# Fitting a nanobody to a methyltransferase domain

The target is a methyltransferase type 12 domain-containing protein from Micromonosporaceae.

Target sequence: MSYEKWRHLVAERTPAPVRNWVSAARLARLRQRNSSRSAQEVFSEVYAARQWGAGDDFDSGSGSRGDAALGYADIVRWLIEQSAGRSAVDIGCGDFRVASLFADALESYHGIDVVPDLVARNSALHGRPGVRFSVLDAATDELPPADICLVRQVLQHLSNDQITRILKRCGQYPLVLVTEHLPAPERTGEPNLDKAHGPDTRLDRGSWVDISRPPFDCAPVVEVLRVPAPTSQYADGEVLSTQLWRPLS

Starting nanobody (VHH): QVQLQESGGGLVQAGGSLRLSCAASGTISNAILTGWYRQAPGKEREFVAAIMVWRAIEYADSVKGRFTISRDNAKNTVYLQMNSLKPEDTAVYYCAVEGLNIEDLEITLYWGQGTQVTVSS

Predicted starting complex, target first:
Amino acid sequence: MSYEKWRHLVAERTPAPVRNWVSAARLARLRQRNSSRSAQEVFSEVYAARQWGAGDDFDSGSGSRGDAALGYADIVRWLIEQSAGRSAVDIGCGDFRVASLFADALESYHGIDVVPDLVARNSALHGRPGVRFSVLDAATDELPPADICLVRQVLQHLSNDQITRILKRCGQYPLVLVTEHLPAPERTGEPNLDKAHGPDTRLDRGSWVDISRPPFDCAPVVEVLRVPAPTSQYADGEVLSTQLWRPLS
Amino acid sequence: QVQLQESGGGLVQAGGSLRLSCAASGTISNAILTGWYRQAPGKEREFVAAIMVWRAIEYADSVKGRFTISRDNAKNTVYLQMNSLKPEDTAVYYCAVEGLNIEDLEITLYWGQGTQVTVSS
């Protein structure tokens, strides 16, 4: 019996509020509206709302940064040691809060995001020798070279076409870490159901992004981290899963 | 090749305690998980406890509050402190390590030889 079947640890926690309830009709209308707008437009609106304190990465925010963010930083530091990697690109870097836990282990950290105001803020607050930020759309723009590419809770917000384009560009990197929010085991349906880009996930349908399965079919891939989601959206037992992908092997 | 050797098993009365040790013959630098399993007669091998590289510790429900896993990095040794032992804890206890090779993403499983724990009623 392989270890892989029980590595997904279900940590016992006080249940977070499991109320991100939106009617199917309302969600369908939001997705239709977002499909006609650029990723930069949609996510710039989300960022503006998050400065008020209501962000889409709410479960990794102020109250829930502990175990999930520390676990991720530990895996990234472990990977830096294993690979002797010195540089990273962080796709969808957000406010740099998670990356601040490991950036000091790198010679060069390059955060990228589609939201210009977020990148400007990060550059002003956190920019220093070895830490820089750029406005780039990973689905359309050339990405900088790096030893390690980080993609944490980004793909879950994108359409399958955008994911395919991003993963193709990630193919240049020797090591890629991809982190996604997974449904609870009892709600698990088909992976990779398509959606319009936006702050929502696929969890309403028990779907999630799995880069190892159709239509993405990335290989080889191994899950290296599984932690309880800081805030569950639909059921207790949701997790954040991090997969390590070697595009060039 | 790195080898794992368990020790500390034996016969103990119900309610008693034992401390298992797992010593590695060398450093498994690519280890991402170190843990304990057990196999009772006629049963499948089952998870007991693990320490992950991200420092999370997990226990099977049946041992929570009674068993404690810990690590001494200086000695390359992982411990399982077993308190309040029950006859149901009778099994061969195995130490295991998962090493991940990032060059090809293959997992190497390192198993110990096992140590017998017998809890008399």
């Amino acid at each position: 019996m392989s270890y892989e079947k029980w590595r997904h640890l279900v940590a016992e926690r006080t249940p977070a509020p499991v109320r991100n309830w939106v009617s199917a009709a309302r969600l369908a209308r939001l997705r239709q509206r977002n499909s006609s707008r650029s990723a930069q437009e949609v996510f710039s609106e989300v960022y503006a709302a998050r400065q008020w304190g209501a962000g889409d990465d709410f479960d990794s925010g102020s109250g829930s940064r502990g175990d999930a963010a520390l676990g991720y930083a530990d895996i990234v530091r472990w990977l830096i040691e294993q690979s002797a990697g010195r540089s990273a690109v962080d796709i969808g870097c957000g406010d740099f809060r998670v990356a601040s836990l490991f950036a000091d282990a790198l010679e060069s950290y390059h955060g990228i995001d589609v939201v210009p105001d977020l990148v400007a803020r990060n550059s002003a607050l956190h920019g220093r020798p070895g830490v820089r930020f750029s406005v780039l759309d990973a689905a359309t723009d050339e990405l900088p070279p790096a030893d390690i590419c980080l993609v944490r809770q980004v793909l879950q917000h994108l359409s399958n076409d955008q994911i395919t384009r991003i993963l193709k560009r990630c193919g240049q990197y020797p090591l890629v870490l991809v982190t996604e929010h997974l449904p609870a085991p009892e709600r698990t349906g088909e992976p990779n159901l398509d959606k319009a880009h936006g702050p929502d996930t696929r969890l309403d349908r028990g779907s999630w992004v799995d880069i190892s399965r159709p239509p993405f079919d990335c290989a080889p891939v191994v899950e290296v981290l599984r932690v309880p989601a800081p805030t569950s959206q639909y059921a207790d037992g949701e997790v954040l899963s991090t997969q390590l992908w070697r595009p060039l092997s | 090749q790195v080898q794992l050797q368990e020790s500390g098993g034996g016969l103990v009365q119900a309610g008693g305690s034992l401390r298992l040790s797992c010593a590695a013959s060398g450093t498994i630098s690519n280890a991402i998980l170190t843990g304990w399993y057990r196999q009772a007669p006629g049963k499948e091998r089952e998870f007991v406890a693990a320490i992950m590289v991200w420092r999370a510790i997990e226990y099977a429900d049946s041992v929570k509050g009674r068993f404690t896993i810990s690590r001494d990095n200086a000695k390359n040794t992982v411990y399982l402190q077993m308190n309040s032992l029950k006859p149901e804890d009778t099994a061969v206890y195995y130490c295991a390590v998962e090493g991940l090779n990032i060059e090809d993403l293959e997992i190497t499983l390192y198993w110990g030889q096992g140590t017998q724990v017998t809890v008399s009623s």

Residues are numbered sequentially along each chain, not by an antibody scheme. All structures and outcomes here are computational predictions of the interface, not measurements.

The site brings together three parts of the target: an N-terminal helix bearing Y3, W6 and R7, a helix running from L70 to S83, and the strands and loops around P220–P228 and L244–R246. The nanobody's three CDR loops lie around target W78, while framework residues meet target W6. Each round tests one or more swaps on the current lead, initially the starting design.

## Round 1: V53T

The binder carrying V53T is predicted to bind about as well as the starting design. In CDR2, V53 rests against target W78. Threonine has a similar shape but trades a methyl group for a hydroxyl, and it keeps no lasting contact as the binder repositions. That hydrophobic contact seems dispensable in this setting. The lead is unchanged.

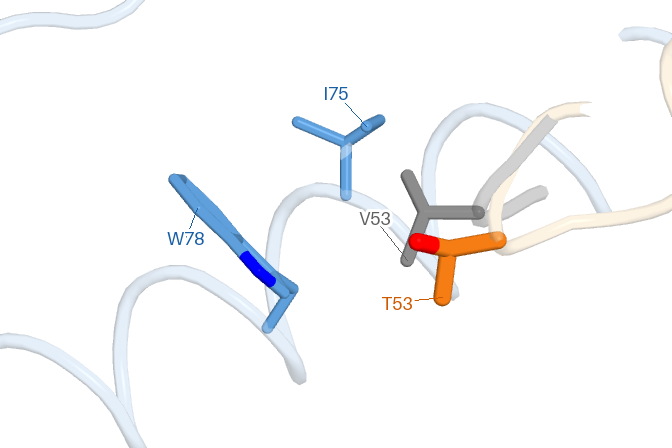
V53T near target I75 and W78, with the old side chain in gray, the new one in orange and target residues in blue. Here and below, any dashes link polar atoms that lie close in one sampled model; some don't hold up in repeat predictions, and the text doesn't count them.

## Round 2: I32K/A96L

Per the model, I32K/A96L probably leaves affinity about where it was. In CDR1, I32 lies against target W78, whereas the charged lysine only grazes target E223 and V224. Position 96, at the base of CDR3, stays clear of the target as either residue.

Binder S29 also loses its backbone hydrogen bond to target Q82, and binder I102 leaves target W78 and L79. The contacts do not explain why these losses cost so little. Neither swap is kept.

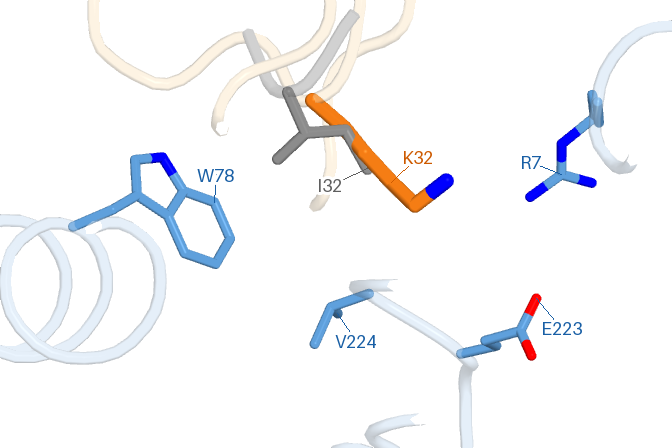
I32K with target R7, W78, E223 and V224.

## Round 3: L100W

The L100W change is predicted to hurt binding badly. L100, in CDR3, sits between target W78 on the helix and V222 on a strand. With tryptophan there, the model finds no reliable arrangement of the complex. The indole is hydrophobic but may be too bulky for that space. Leucine stays.

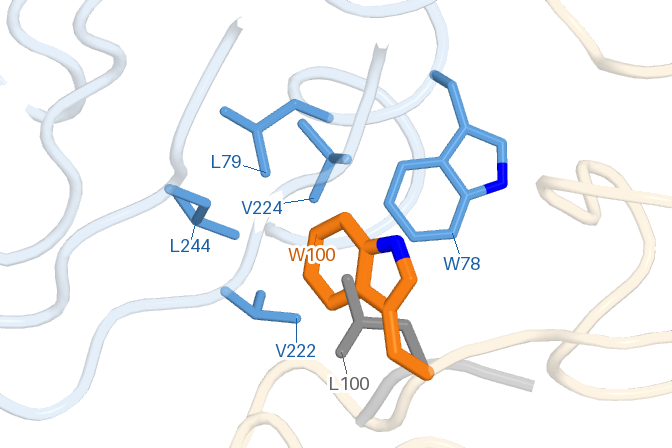
L100W with target W78, L79, V222, V224 and L244.

## Round 4: L100R

After L100R, the expected affinity is far lower. Leucine's contacts with target W78 and V222 give way to a complex that cannot be placed with confidence. Arginine is longer and would bring a charge among nonpolar side chains, so both shape and polarity may count against it. The swap is dropped.

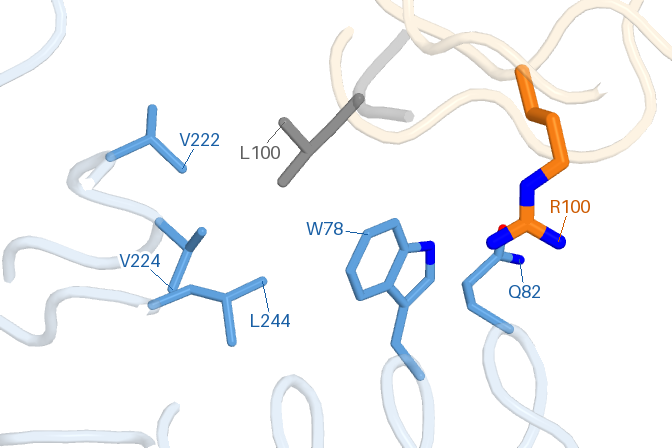
L100R, laid onto the earlier design's pose, with target W78, Q82, V222, V224 and L244.

## Round 5: L105D

As for L105D, the binder ends up binding much worse in the prediction. L105, further along CDR3, covers target P220, V221, V222, L244 and R246. The aspartate variant has no dependable binding orientation. Despite the nearby arginine, this patch is mostly hydrophobic, and a short carboxylate would probably cover it poorly while paying to shed water. The starting design remains the lead.

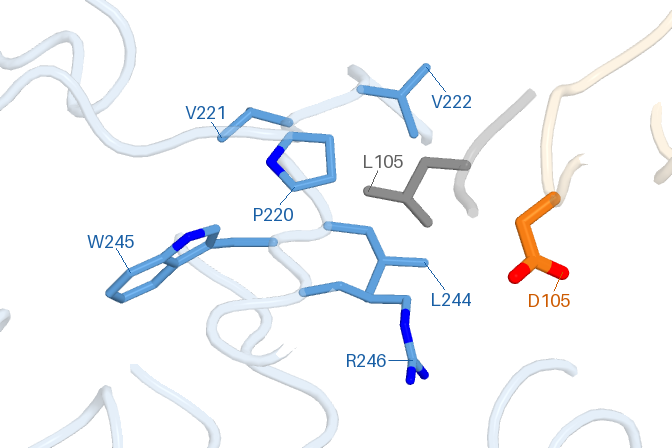
L105D, laid onto the earlier design's pose, with target P220, V221, V222, L244, W245 and R246.

## Round 6: M52W/W54F

With M52W/W54F in CDR2, the binder is predicted to outperform the current lead by a wide margin. M52 has no consistent contact, but W52 lies against target R7, V224, L225 and R226, and hydrogen-bonds to the R226 backbone. Meanwhile, W54's spread across target G71, D74, I75, V224 and L225 shrinks to F54 touching D74.

The binder settles differently, bringing its I32 to target V224, L33 to R7 and V53 to I75. In effect, the indole on the strand now comes from position 52, where it offers both a broad face and a hydrogen-bond donor. The smaller F54 may make room for it, but the swaps are not tested separately, so the credit is shared. This pair becomes the current lead.

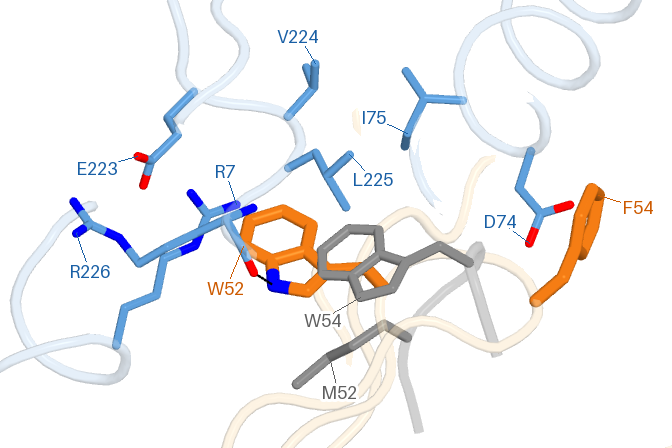
M52W/W54F with target R7, D74, I75, E223, V224, L225 and R226.

## Round 7: E98G

According to the model, E98G probably lowers affinity sharply. In the current lead, E98 of CDR3 touches target Y3 and W6 and forms a salt bridge with R7. Glycine gives up all of this and may also loosen the loop.

The binder moves, and its F54 and A56 find new contacts, but its A31 loses a backbone hydrogen bond to target W78, and I32 and L33 leave target V224 and R7. The glutamate appears to anchor CDR3 to the N-terminal helix, and it is retained.

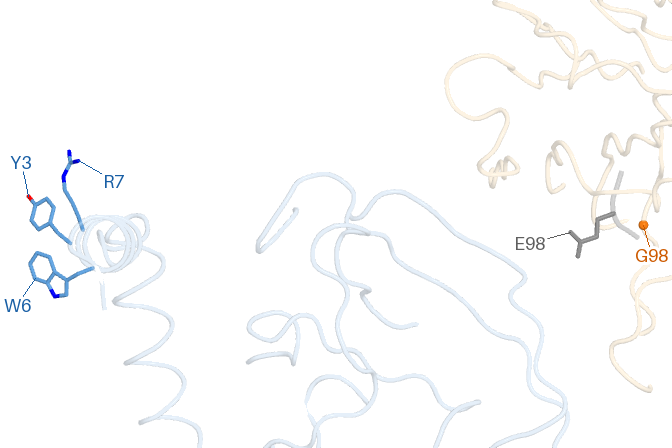
E98G with target Y3, W6 and R7.

## Round 8: L100F

The L100F change carries a large predicted penalty. Phenylalanine keeps leucine's contacts with target W78 and V222 and adds L244, but the binder is displaced. Its I102 and L105 gain target L175 and W245, while A31 and I102 lose their hold on target W78 and L33 loses R7.

A rigid ring may fit here only by pushing its neighbors out of place, so touching more residues need not mean fitting better. The lead keeps leucine.

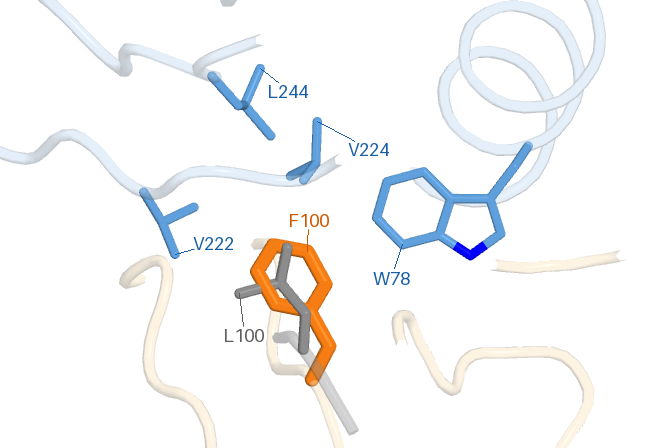
L100F with target W78, V222, V224 and L244.

## Round 9: L100Y

After L100Y, computed affinity falls steeply, and the model offers no trustworthy complex to replace leucine's fit against target W78 and V222. Tyrosine adds a hydroxyl to an already large ring. Tryptophan, arginine, phenylalanine and tyrosine differ in polarity but all exceed leucine in size, which suggests limited room as the common cause. The swap is discarded.

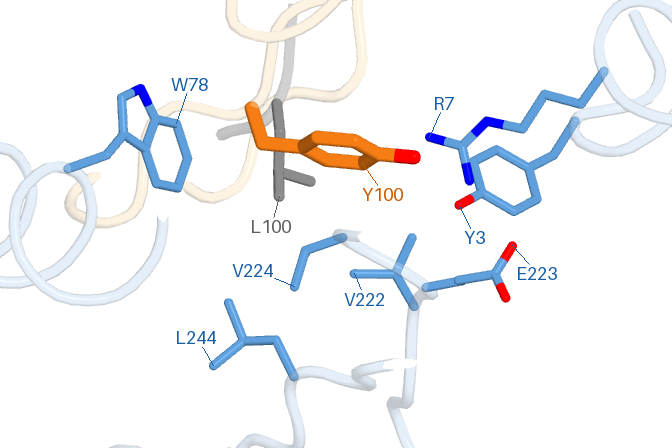
L100Y, laid onto the earlier design's pose, with target Y3, R7, W78, V222, E223, V224 and L244.

## Round 10: E98D

As for E98D, the binder is expected to bind far worse. Aspartate preserves the salt bridge with target R7 but, one methylene shorter, loses Y3 and W6. Binder W52 also loses its hydrogen bond to the target R226 backbone, and I32 leaves target V224, although binder E103 gains a salt bridge with target R246.

Together with the glycine result, this suggests that charge alone is insufficient and that glutamate's reach matters. E98 stays.

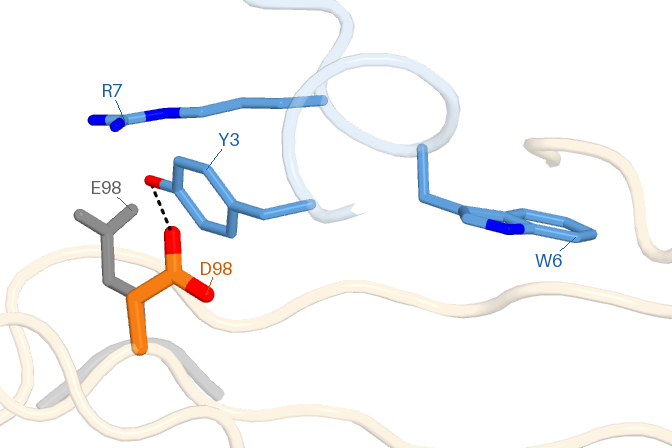
E98D with target Y3, W6 and R7.

## Round 11: L109T

The binder bearing L109T outperforms the current lead in predicted binding. L109, near the end of CDR3, touches target W6, while the smaller, polar threonine has no persistent partner in this model. Binder Y37 also loses its packing against target W6, and L33 and W52 lose target R7.

These losses do not account for the gain. Relief of crowding near the target's N-terminus is possible, but is only conjecture. L109T joins the lead.

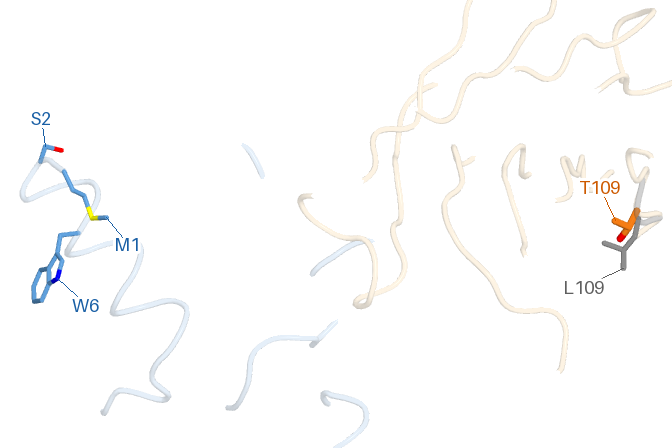
L109T with target M1, S2 and W6.

## Round 12: V53P

Per the model, V53P probably weakens binding greatly. V53 now touches target I75 and W78, and proline keeps only W78. The binder reorients, with its I32 gaining target I75 and F54 gaining R77 and W78, but W52 pulls away from target R226 and R55 from L70 and D74.

Threonine lost its contact here at little cost, albeit in the starting design. The likelier problem is therefore proline's constrained backbone, which may bend CDR2 and misplace neighboring side chains. Valine is kept.

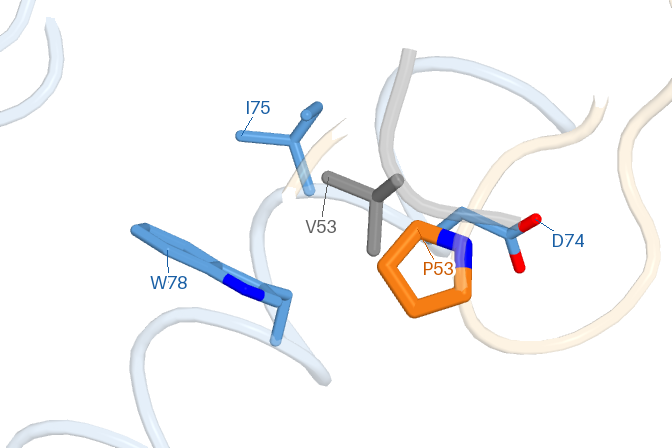
V53P with target D74, I75 and W78.

## Round 13: E58Y

The E58Y change is predicted to help binding. E58, in CDR2, touches only target R226. Tyrosine keeps that contact and extends to target W6, V227, P228 and V239, while framework Y37 regains a hydrogen bond to target W6.

An acid might seem the natural partner for arginine, but the surrounding surface is largely nonpolar, and an aromatic ring probably covers it better. E58Y is carried forward.

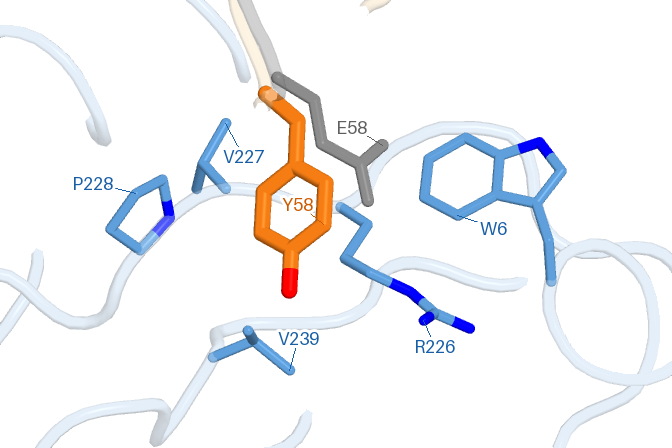
E58Y with target W6, R226, V227, P228 and V239.

## Round 14: L105F

After L105F, predicted affinity is about the same. Phenylalanine meets the same target residues as leucine, namely P220, V221, V222, L244, W245 and R246, while binder I107 loses target V222. Set beside the aspartate result, this suggests a patch that needs hydrophobic cover and accepts a ring without rewarding it. The lead is unchanged.

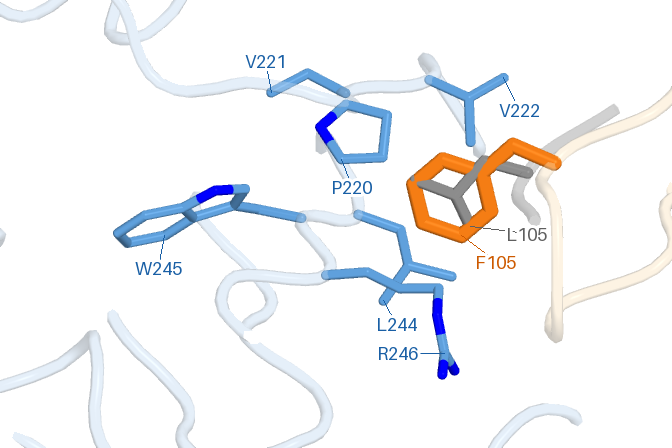
L105F with target P220, V221, V222, L244, W245 and R246.

## The resulting design

The best design is the lead from round 13, carrying M52W/W54F/E58Y/L109T. It is predicted to bind far better than the start, with a confidently modelled interface.

Final sequence: QVQLQESGGGLVQAGGSLRLSCAASGTISNAILTGWYRQAPGKEREFVAAIWVFRAIYYADSVKGRFTISRDNAKNTVYLQMNSLKPEDTAVYYCAVEGLNIEDLEITTYWGQGTQVTVSS

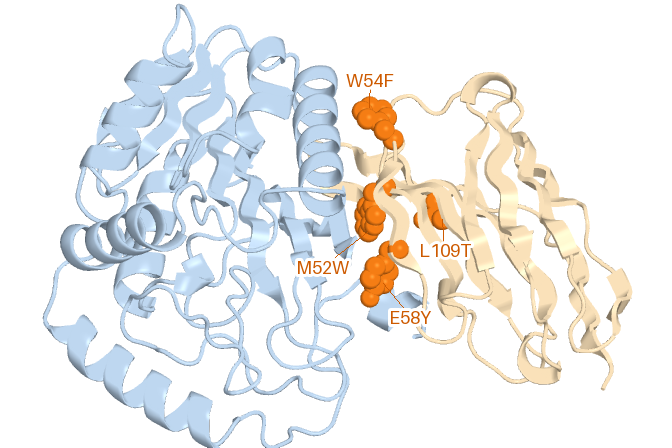
The whole final complex, with the target in pale blue, the binder in pale orange and side chains that differ from the start as orange spheres.

## What this target wants from a binder

The predictions favor aromatic cover from CDR2 along the target's V224–P228 stretch. Binder W52, introduced with F54, supplies packing and a hydrogen bond to the target backbone, and Y58 extends the cover to target W6 and V239. Beside them, binder R55 pairs with target D74, though it is never varied.

In CDR3, they favor glutamate at 98 facing target R7, leucine at 100 between target W78 and V222, and leucine or phenylalanine at 105 over the patch around target V222 and L244. Threonine is preferred to leucine at 109, for reasons that remain unclear.

The modelled results argue against larger side chains at binder position 100, a shortened or absent one at 98, an acid at 105 and proline at 53.